The surface that this binder covers is mostly helical, with exposed hydrophobic side chains lying among arginines and glutamates. It belongs to a DUF2280 domain-containing protein from Acinetobacter baumannii, and the binder is a nanobody of 125 residues. All structures and binding effects described here are computed, not measured, and may be mistaken.

Target sequence: MARLNKRVKLYIVRSLATYETPSETARGVQEEFGITVTKQQCEAYDPTKKTGQDLSEEFKTEFYRVRKEMNDNLRANPIANIAYRLKRL

Starting nanobody: QVQLQESGGGLVQPGGSLRLSCAASGFLPGITTMGWFRQAPGKEREFVAASSIYSGRTNYADSVKGRFTISTDNAKNTVYLQMNSLNSGDTAVYYCAARALGQRADYGPENFRYWGQGTQVTVSS

Predicted complex (target, then binder):
């Protein structure tokens, strides 16, 4: 239905890179942009999964950059790590 | 950890203008929204304005619509609040706040994870 612009695609990439699920990501797209996407559409933006293997280099680079920053943040902030994980369970 | 640092507060005459800035640093990819709240003496912290980082959509409290303008410089991770036509009711401590991924999209202060220290704005009557 809706053709996604770059801002929406970057949001999806960053959401998945910070360990949001595809379903949570789709909800976030609706909340942030007013655009309805499916979790399957979001899954295409995860380069660690088969469905995301063809993601462009620009988006792969952003994904891994954000993933690294997220991992570094979780190691440096144990309380934030616990609260973040509890919220996601 | 995200850190928010406000600047630009001060004393201003009624009808005057002031521009607040808030610079964000730390883990920024998890932030979806930056905004401004204010707290007058003896009152609860209230929403003023917010901007979505990803879409650029803005929202304002009714009491400031038409007088205040929020803007962002996403390259510098900075949000600004241009305050025009100030009156004594605008006197407050102004707080920069940020909402993270996974937090609700409404503008209650409980839905903002990160807060600055605040900057005082005083409109002398």
């Amino acid at each position: 239905m809706a053709r996604l612009n770059k801002r929406v695609k970057l949001y999806i990439v960053r959401s998945l890179a910070t360990y949001e699920t595809p379903s949570e990501t789709a909800r976030g797209v609706q909340e942030e942009f007013g655009i309805t996407v499916t979790k399957q559409q979001c899954e295409a933006y995860d380069p660690t999964k088969k469905t995301g293997q063809d993601l462009s280099e620009e988006f792969k680079t952003e994904f891994y950059r954000v993933r690294k920053e997220m991992n570094d943040n979780l190691r440096a902030n144990p309380i934030a790590n616990i609260a973040y994980r509890l919220k996601r369970l | 950890q995200v850190q928010l640092q406000e600047s630009g507060g001060g004393l201003v005459q009624p009808g005057g203008s002031l521009r607040l800035s808030c610079a964000a640093s730390g883990f920024l990819p998890g932030i979806t929204t930056m905004g401004w709240f204010r707290q007058a003496p003896g009152k609860e912290r209230e929403f003023v304005a917010a901007s979505s980082i990803y879409s650029g959509r803005t929202n304002y409290a009714d009491s400031v619509k038409g007088r205040f303008t929020i803007s962002t410089d996403n390259a510098k991770n900075t949000v600004y609040l241009q305050m025009n036509s100030l009156n004594s009711g605008d006197t407050a401590v102004y707080y920069c706040a940020a909402r993270a991924l996974g937090q609700r999209a409404d503008y209650g202060p409980e839905n903002f994870r990160y807060w600055g220290q605040g900057t005082q704005v005083t409109v002398s009557s």

Numbering runs sequentially along each chain and follows no antibody scheme. At the start, Phe27 and Pro29 of the binder's CDR1 lie against the target helix bearing Val66, Glu69, Met70 and Asn73. In CDR2, Tyr54 meets target Arg7, Tyr11, Arg14 and Phe33, with Ser52 and Ser55 at the neighboring Glu32 and Phe33. In CDR3, Leu101 covers target Tyr11, Ser15 and Thr18, and Ala105 touches Glu31. Each variant is made from, and compared with, the best design so far, called the reference.

Taken on its own, P29K appears to disfavor binding. The proline rests against target Val66, whereas the lysine variant cannot be placed reliably on the target. A long, positive side chain may be hard to accommodate so near target Arg65.

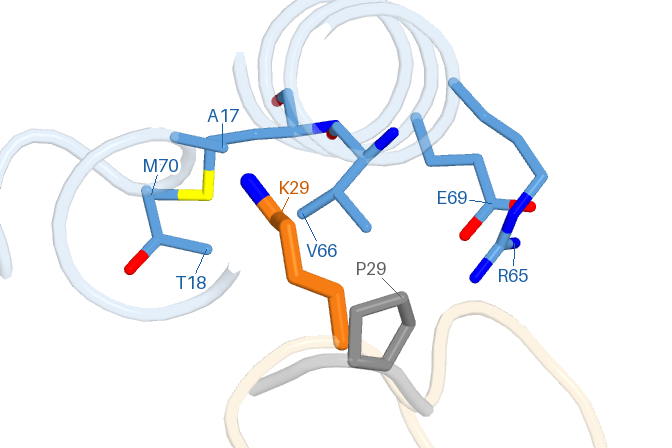
P29K overlaid on the earlier pose near target Arg65, Val66 and Glu69, with the old side chain gray, the new one orange and target residues blue. Throughout, dashed lines are the polar contacts of just the one model drawn; some don't hold up in repeat predictions, and the text doesn't count them.

The model suggests that R57E leaves affinity for the target much higher than before. In CDR2, Arg57 only grazes target Glu31 and Glu32, and the glutamate makes no lasting contact. Elsewhere, binder Phe27 gains Val66 while losing Asn73, Tyr54 gains Leu10, and Ala105 forms a backbone hydrogen bond with Glu31. Local charge would seem to favor arginine, so the benefit may come indirectly, from how the loops settle. This variant becomes the reference.

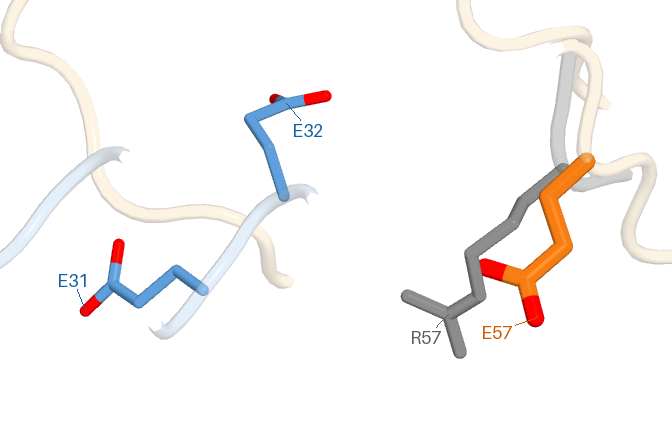
R57E beside target Glu31 and Glu32.

The F27S variant is predicted to bind far less tightly than the reference. The phenyl ring spans target Thr18, Val66, Glu69 and Met70, and with serine no dependable pose emerges. So small and polar a residue presumably leaves this largely nonpolar patch uncovered.

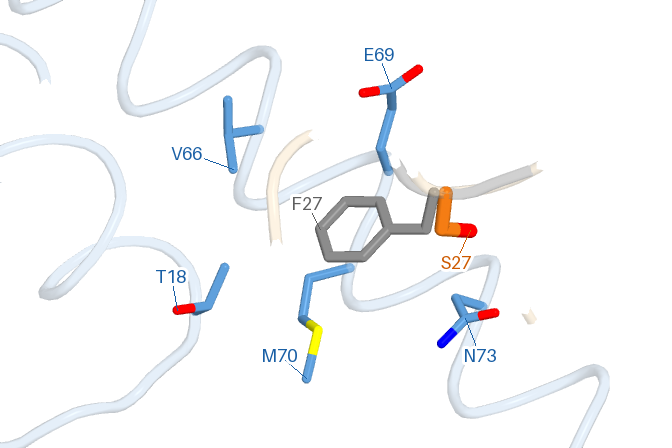
F27S overlaid on the earlier pose, with target Thr18, Val66, Glu69, Met70 and Asn73.

Next to the reference, the F27Q variant is expected to bind much worse, and its position on the target is also uncertain. Glutamine offers more reach than serine, but its polar amide is probably a poor substitute for a flat, hydrophobic ring against target Val66 and Met70.

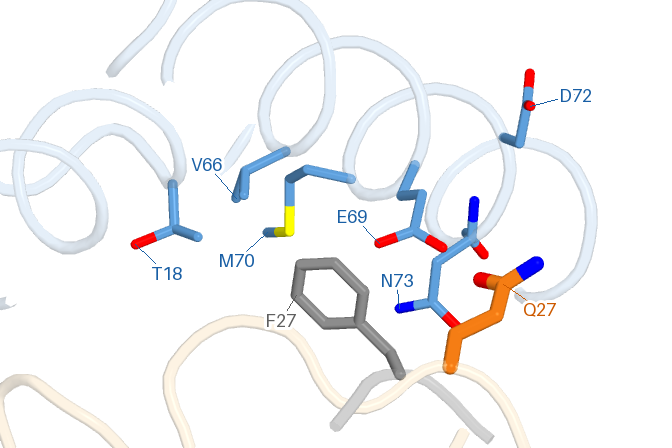
F27Q overlaid on the earlier pose, near target Thr18, Val66, Met70 and Asn73.

By itself, L101V appears to disfavor binding strongly. Leucine extends from CDR3 across target Tyr11, Arg14, Ser15 and Thr18, while valine retains only Ser15. Both are hydrophobic, so the likely shortcoming is reach: valine is shorter and branches close to the backbone.

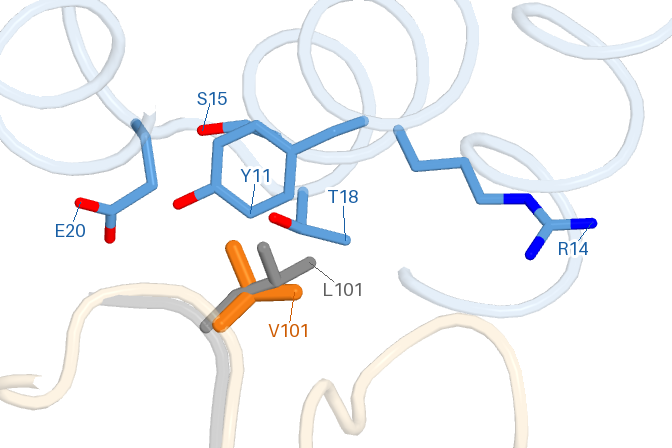
L101V facing target Tyr11, Arg14, Ser15 and Thr18.

The model suggests that P29S raises affinity. Serine keeps the proline's contact with target Val66, adds one with Arg14, and hydrogen-bonds to Arg65 and Glu69. Binder Phe27 also recovers Asn73. Unlike proline, serine can donate hydrogen bonds as well as accept them, which plausibly suits a tight spot lined with both charges. The edit joins R57E in the reference.

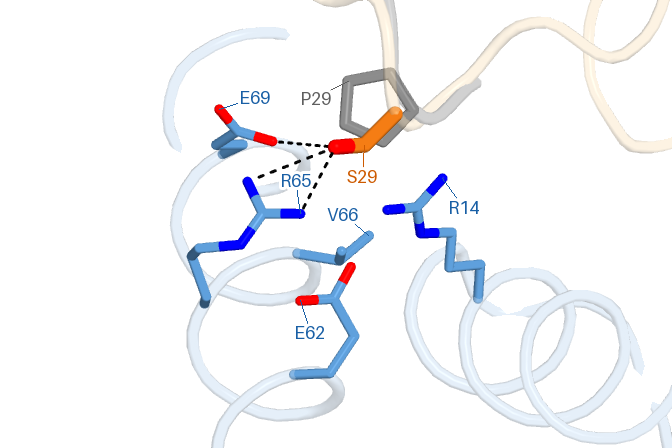
P29S among target Arg14, Arg65, Val66 and Glu69.

The complex with the Y54F variant is computed to be less tight than that of the reference. The ring still lies against target Leu10, Tyr11, Arg14 and Phe33, but the hydrogen bond to Arg14 and the backbone hydrogen bond with Arg7 both disappear, and binder Ser29 loses touch with Arg14. New contacts from binder Gln1 to Asn77 and Leu101 to Thr18 do not compensate. The tyrosine hydroxyl seems to secure the ring at the polar edge of its site.

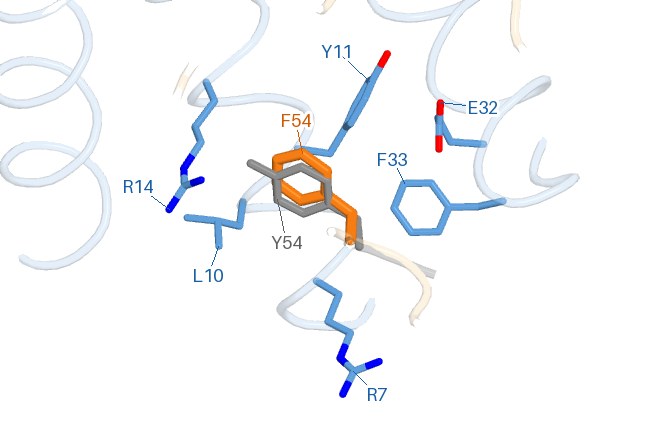
Y54F surrounded by target Arg7, Leu10, Tyr11, Arg14 and Phe33.

Compared with the reference, the S52D variant is predicted to bind far worse. Ser52 donates a hydrogen bond to target Glu32, and with aspartate the binder has no trustworthy placement. Two carboxylates would face each other here, making repulsion a likely cause.

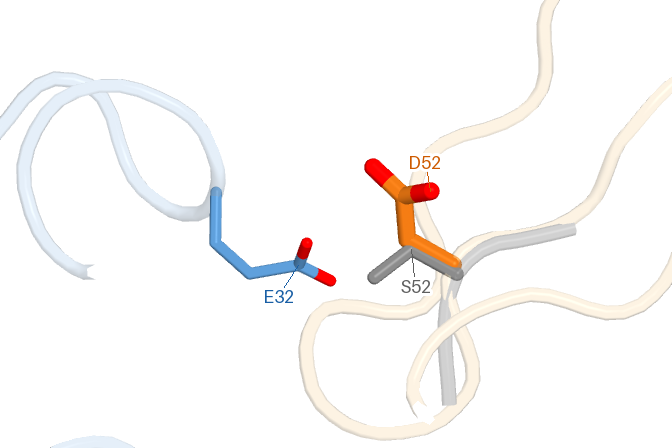
S52D overlaid on the earlier pose beside target Glu32.

On its own, G102E appears to weigh heavily against binding. This CDR3 glycine only brushes target Glu20 and Arg27, and the glutamate variant yields no reliable complex. Added bulk, a negative charge near Glu20 or the loss of glycine's backbone freedom could each be responsible.

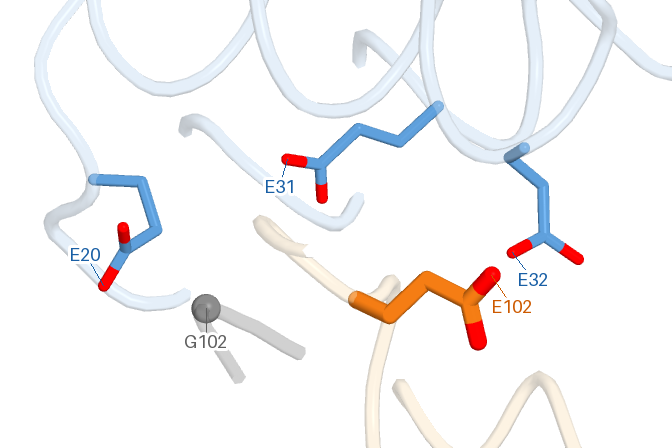
G102E overlaid on the earlier pose, with target Glu20, Glu31 and Glu32.

According to the model, S29Y leaves affinity much lower than before. Tyrosine touches target Arg14, Arg65, Val66 and Glu69 and keeps the hydrogen bond to Arg65, but loses the one to Glu69. Binder Leu101 parts from Arg14, although binder Thr32 gains a hydrogen bond to target Glu32 and binder Arg104 moves away from the like charge of target Arg27. As the lysine result also suggests, a large residue at position 29 may disturb the fit despite touching more of the target.

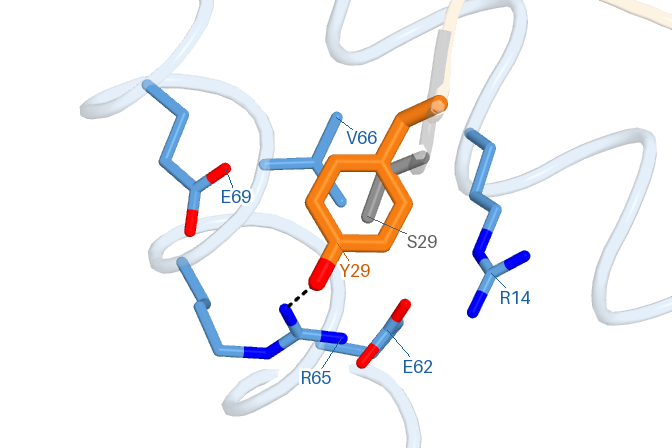
S29Y among target Arg14, Arg65, Val66 and Glu69.

The L101F variant forms a complex predicted to be tighter than that of the reference. Phenylalanine meets the same target residues as the leucine it replaces, Tyr11, Arg14 and Ser15. Binder Thr32 now reaches Tyr11, while Ser29 loses Arg14. A broader ring probably covers this face more fully, in keeping with the poor showing of valine. L101F is carried forward with R57E and P29S.

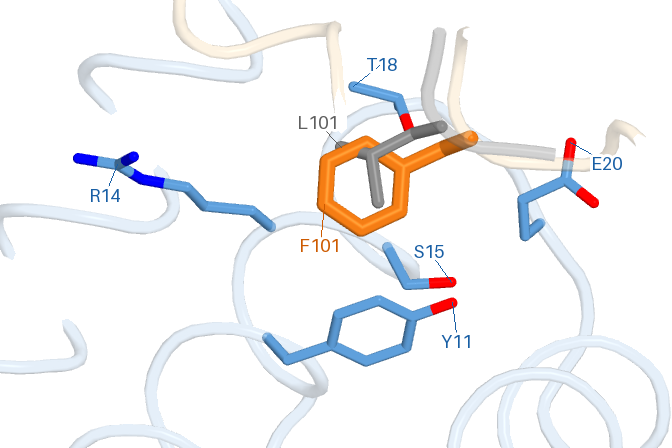
L101F facing target Tyr11, Arg14, Ser15 and Thr18.

Next to the reference, the I31L variant is expected to bind about equally well. Neither isomer at this CDR1 position keeps a contact with the target, and a new contact between binder Arg104 and target Glu31 brings no clear benefit. The isoleucine stays.

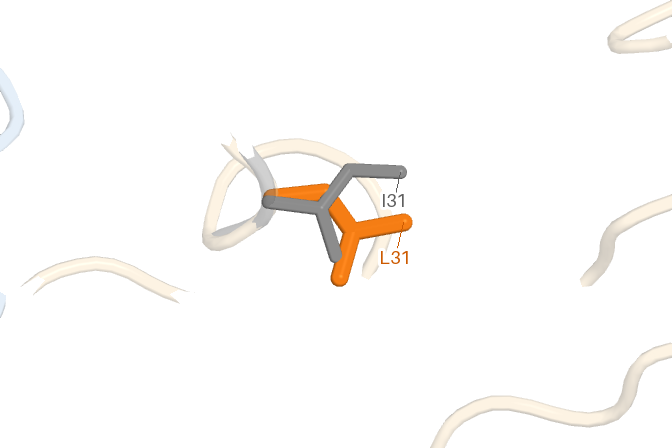
I31L, with no target residue close enough to be drawn.

Taken alone, R104Q appears to disfavor binding. The CDR3 arginine makes only slight contact with target Glu31, and glutamine makes no stable one. Binder Ala105 also loses its backbone hydrogen bond with Glu31, and Thr32 its contact with Tyr11. The positive charge may help hold the loop against the acidic residue even without a firm salt bridge.

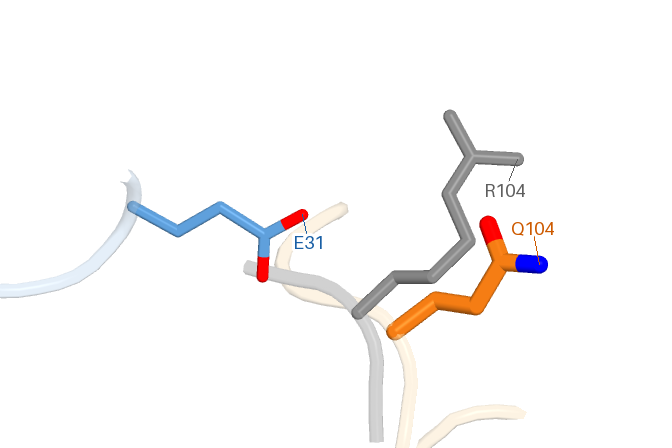
R104Q near target Glu31.

The model suggests that F27Y lowers affinity. Tyrosine preserves the contacts with target Glu69, Met70 and Asn73 but gives up Thr18 and Val66. The added hydroxyl probably fits poorly in this nonpolar patch and displaces the ring, in contrast to position 54, where a hydroxyl has polar partners.

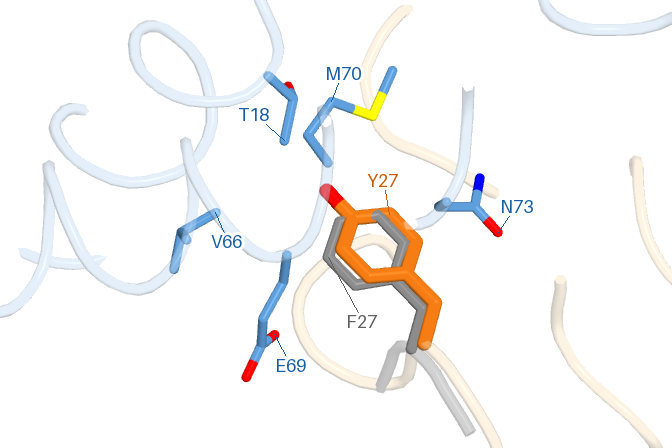
F27Y with target Thr18, Val66, Glu69, Met70 and Asn73.

The S52G variant is computed to bind about as tightly as the reference. In the current reference Ser52 only skims target Glu32, as does glycine, and in the variant binder Ser55 forms a hydrogen bond to that glutamate. The hydroxyl at position 52 thus seems dispensable, though the edit is not kept.

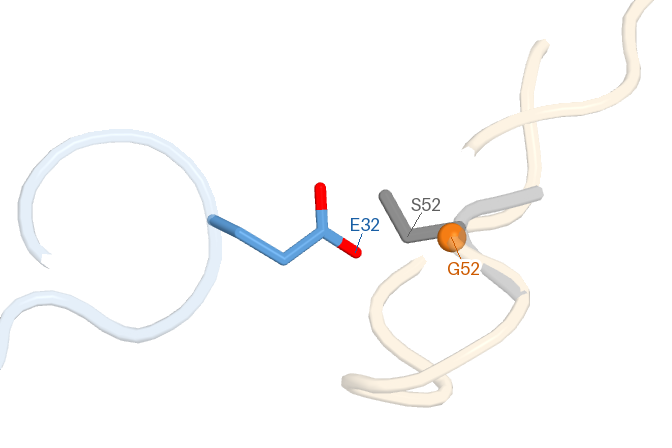
S52G beside target Glu32.

Set against the reference, the R113K variant is predicted to bind about equally well. Arginine and lysine at this CDR3 position both make only marginal contact with target Tyr84. The edit conserves the charge at the periphery of the interface, and the reference is unchanged.

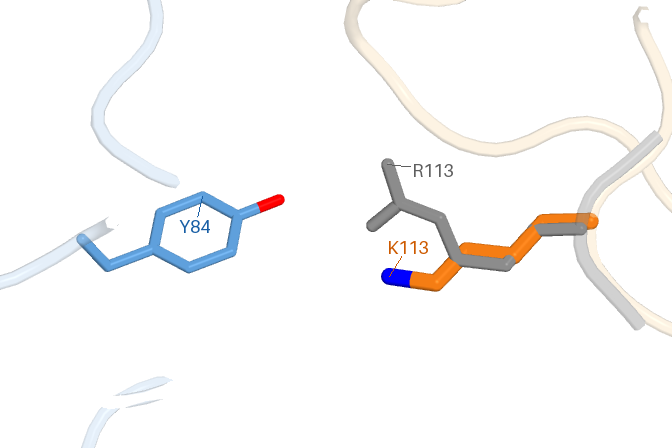
R113K near target Tyr84.

Taken on its own, S55T appears to be binding-neutral. Threonine keeps the serine's contact with target Phe33 and adds Glu32, while binder Tyr54 loses its packing against Arg14. The extra methyl group seems to fit without net advantage, so serine is retained.

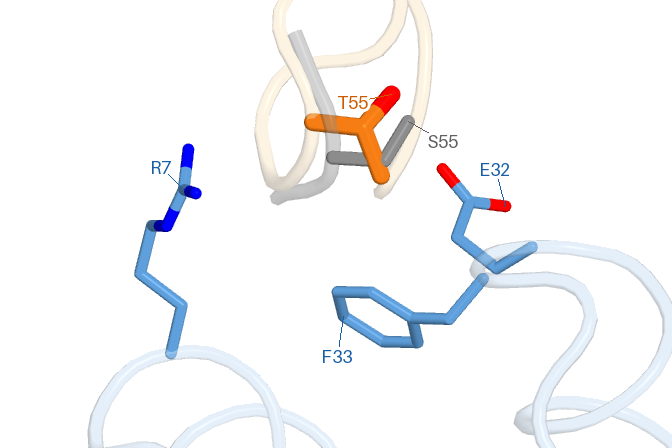
S55T with target Arg7, Glu32 and Phe33.

The model suggests that S52D, now made in the reference containing Phe101, leaves affinity far lower than before. Where serine lightly touches target Glu32, aspartate has no persistent contact, and the whole binder shifts. Binder Tyr54 loses its backbone hydrogen bond with Arg7 and its packing against Arg14. Since glycine is tolerated, the penalty probably comes from the added carboxylate rather than the missing hydroxyl.

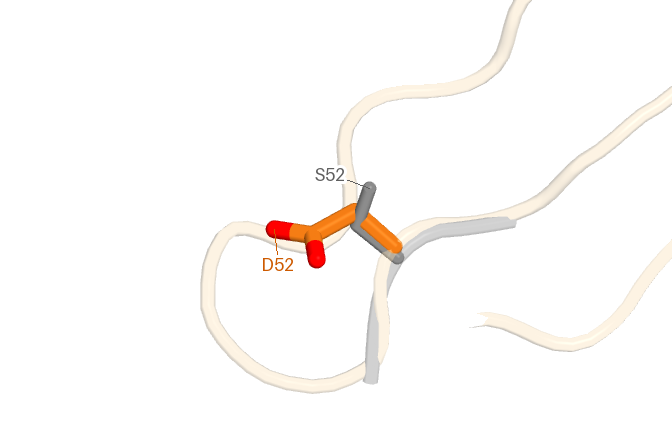
S52D with the earlier binder laid onto the new pose, and no target residue close enough to be drawn.

The best design overall carries R57E, P29S and L101F. It is predicted to bind far better than the starting nanobody, and its interface is modelled with confidence.

Final nanobody: QVQLQESGGGLVQPGGSLRLSCAASGFLSGITTMGWFRQAPGKEREFVAASSIYSGETNYADSVKGRFTISTDNAKNTVYLQMNSLNSGDTAVYYCAARAFGQRADYGPENFRYWGQGTQVTVSS

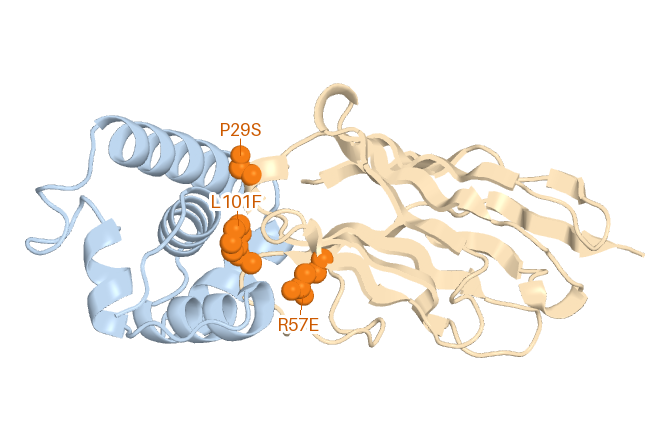
The whole final complex, with the target pale blue, the binder pale orange and the side chains that differ from the start as orange spheres.

The predictions favor a binder that presents three aromatic side chains to this target. Position 27 is best served by phenylalanine, which covers target Thr18, Val66, Glu69, Met70 and Asn73 better than a polar residue or tyrosine. Position 54 favors tyrosine, with its ring against target Leu10, Tyr11 and Phe33 and hydrogen bonds to Arg7 and Arg14. Position 101 favors a large hydrophobic group over target Tyr11, Arg14 and Ser15, with phenylalanine ahead of leucine and valine well behind.

Around these, the predictions favor a small hydrogen-bonding serine at 29 for target Arg65 and Glu69, and arginine at 104, next to the contact between binder Ala105 and target Glu31. Glutamate is preferred to arginine at 57, for reasons the contacts leave unclear. Positions 31, 55 and 113 accept conservative changes, and 52 accepts serine or glycine. The predictions argue against large side chains at 29, aspartate at 52 and glutamate in place of Gly102.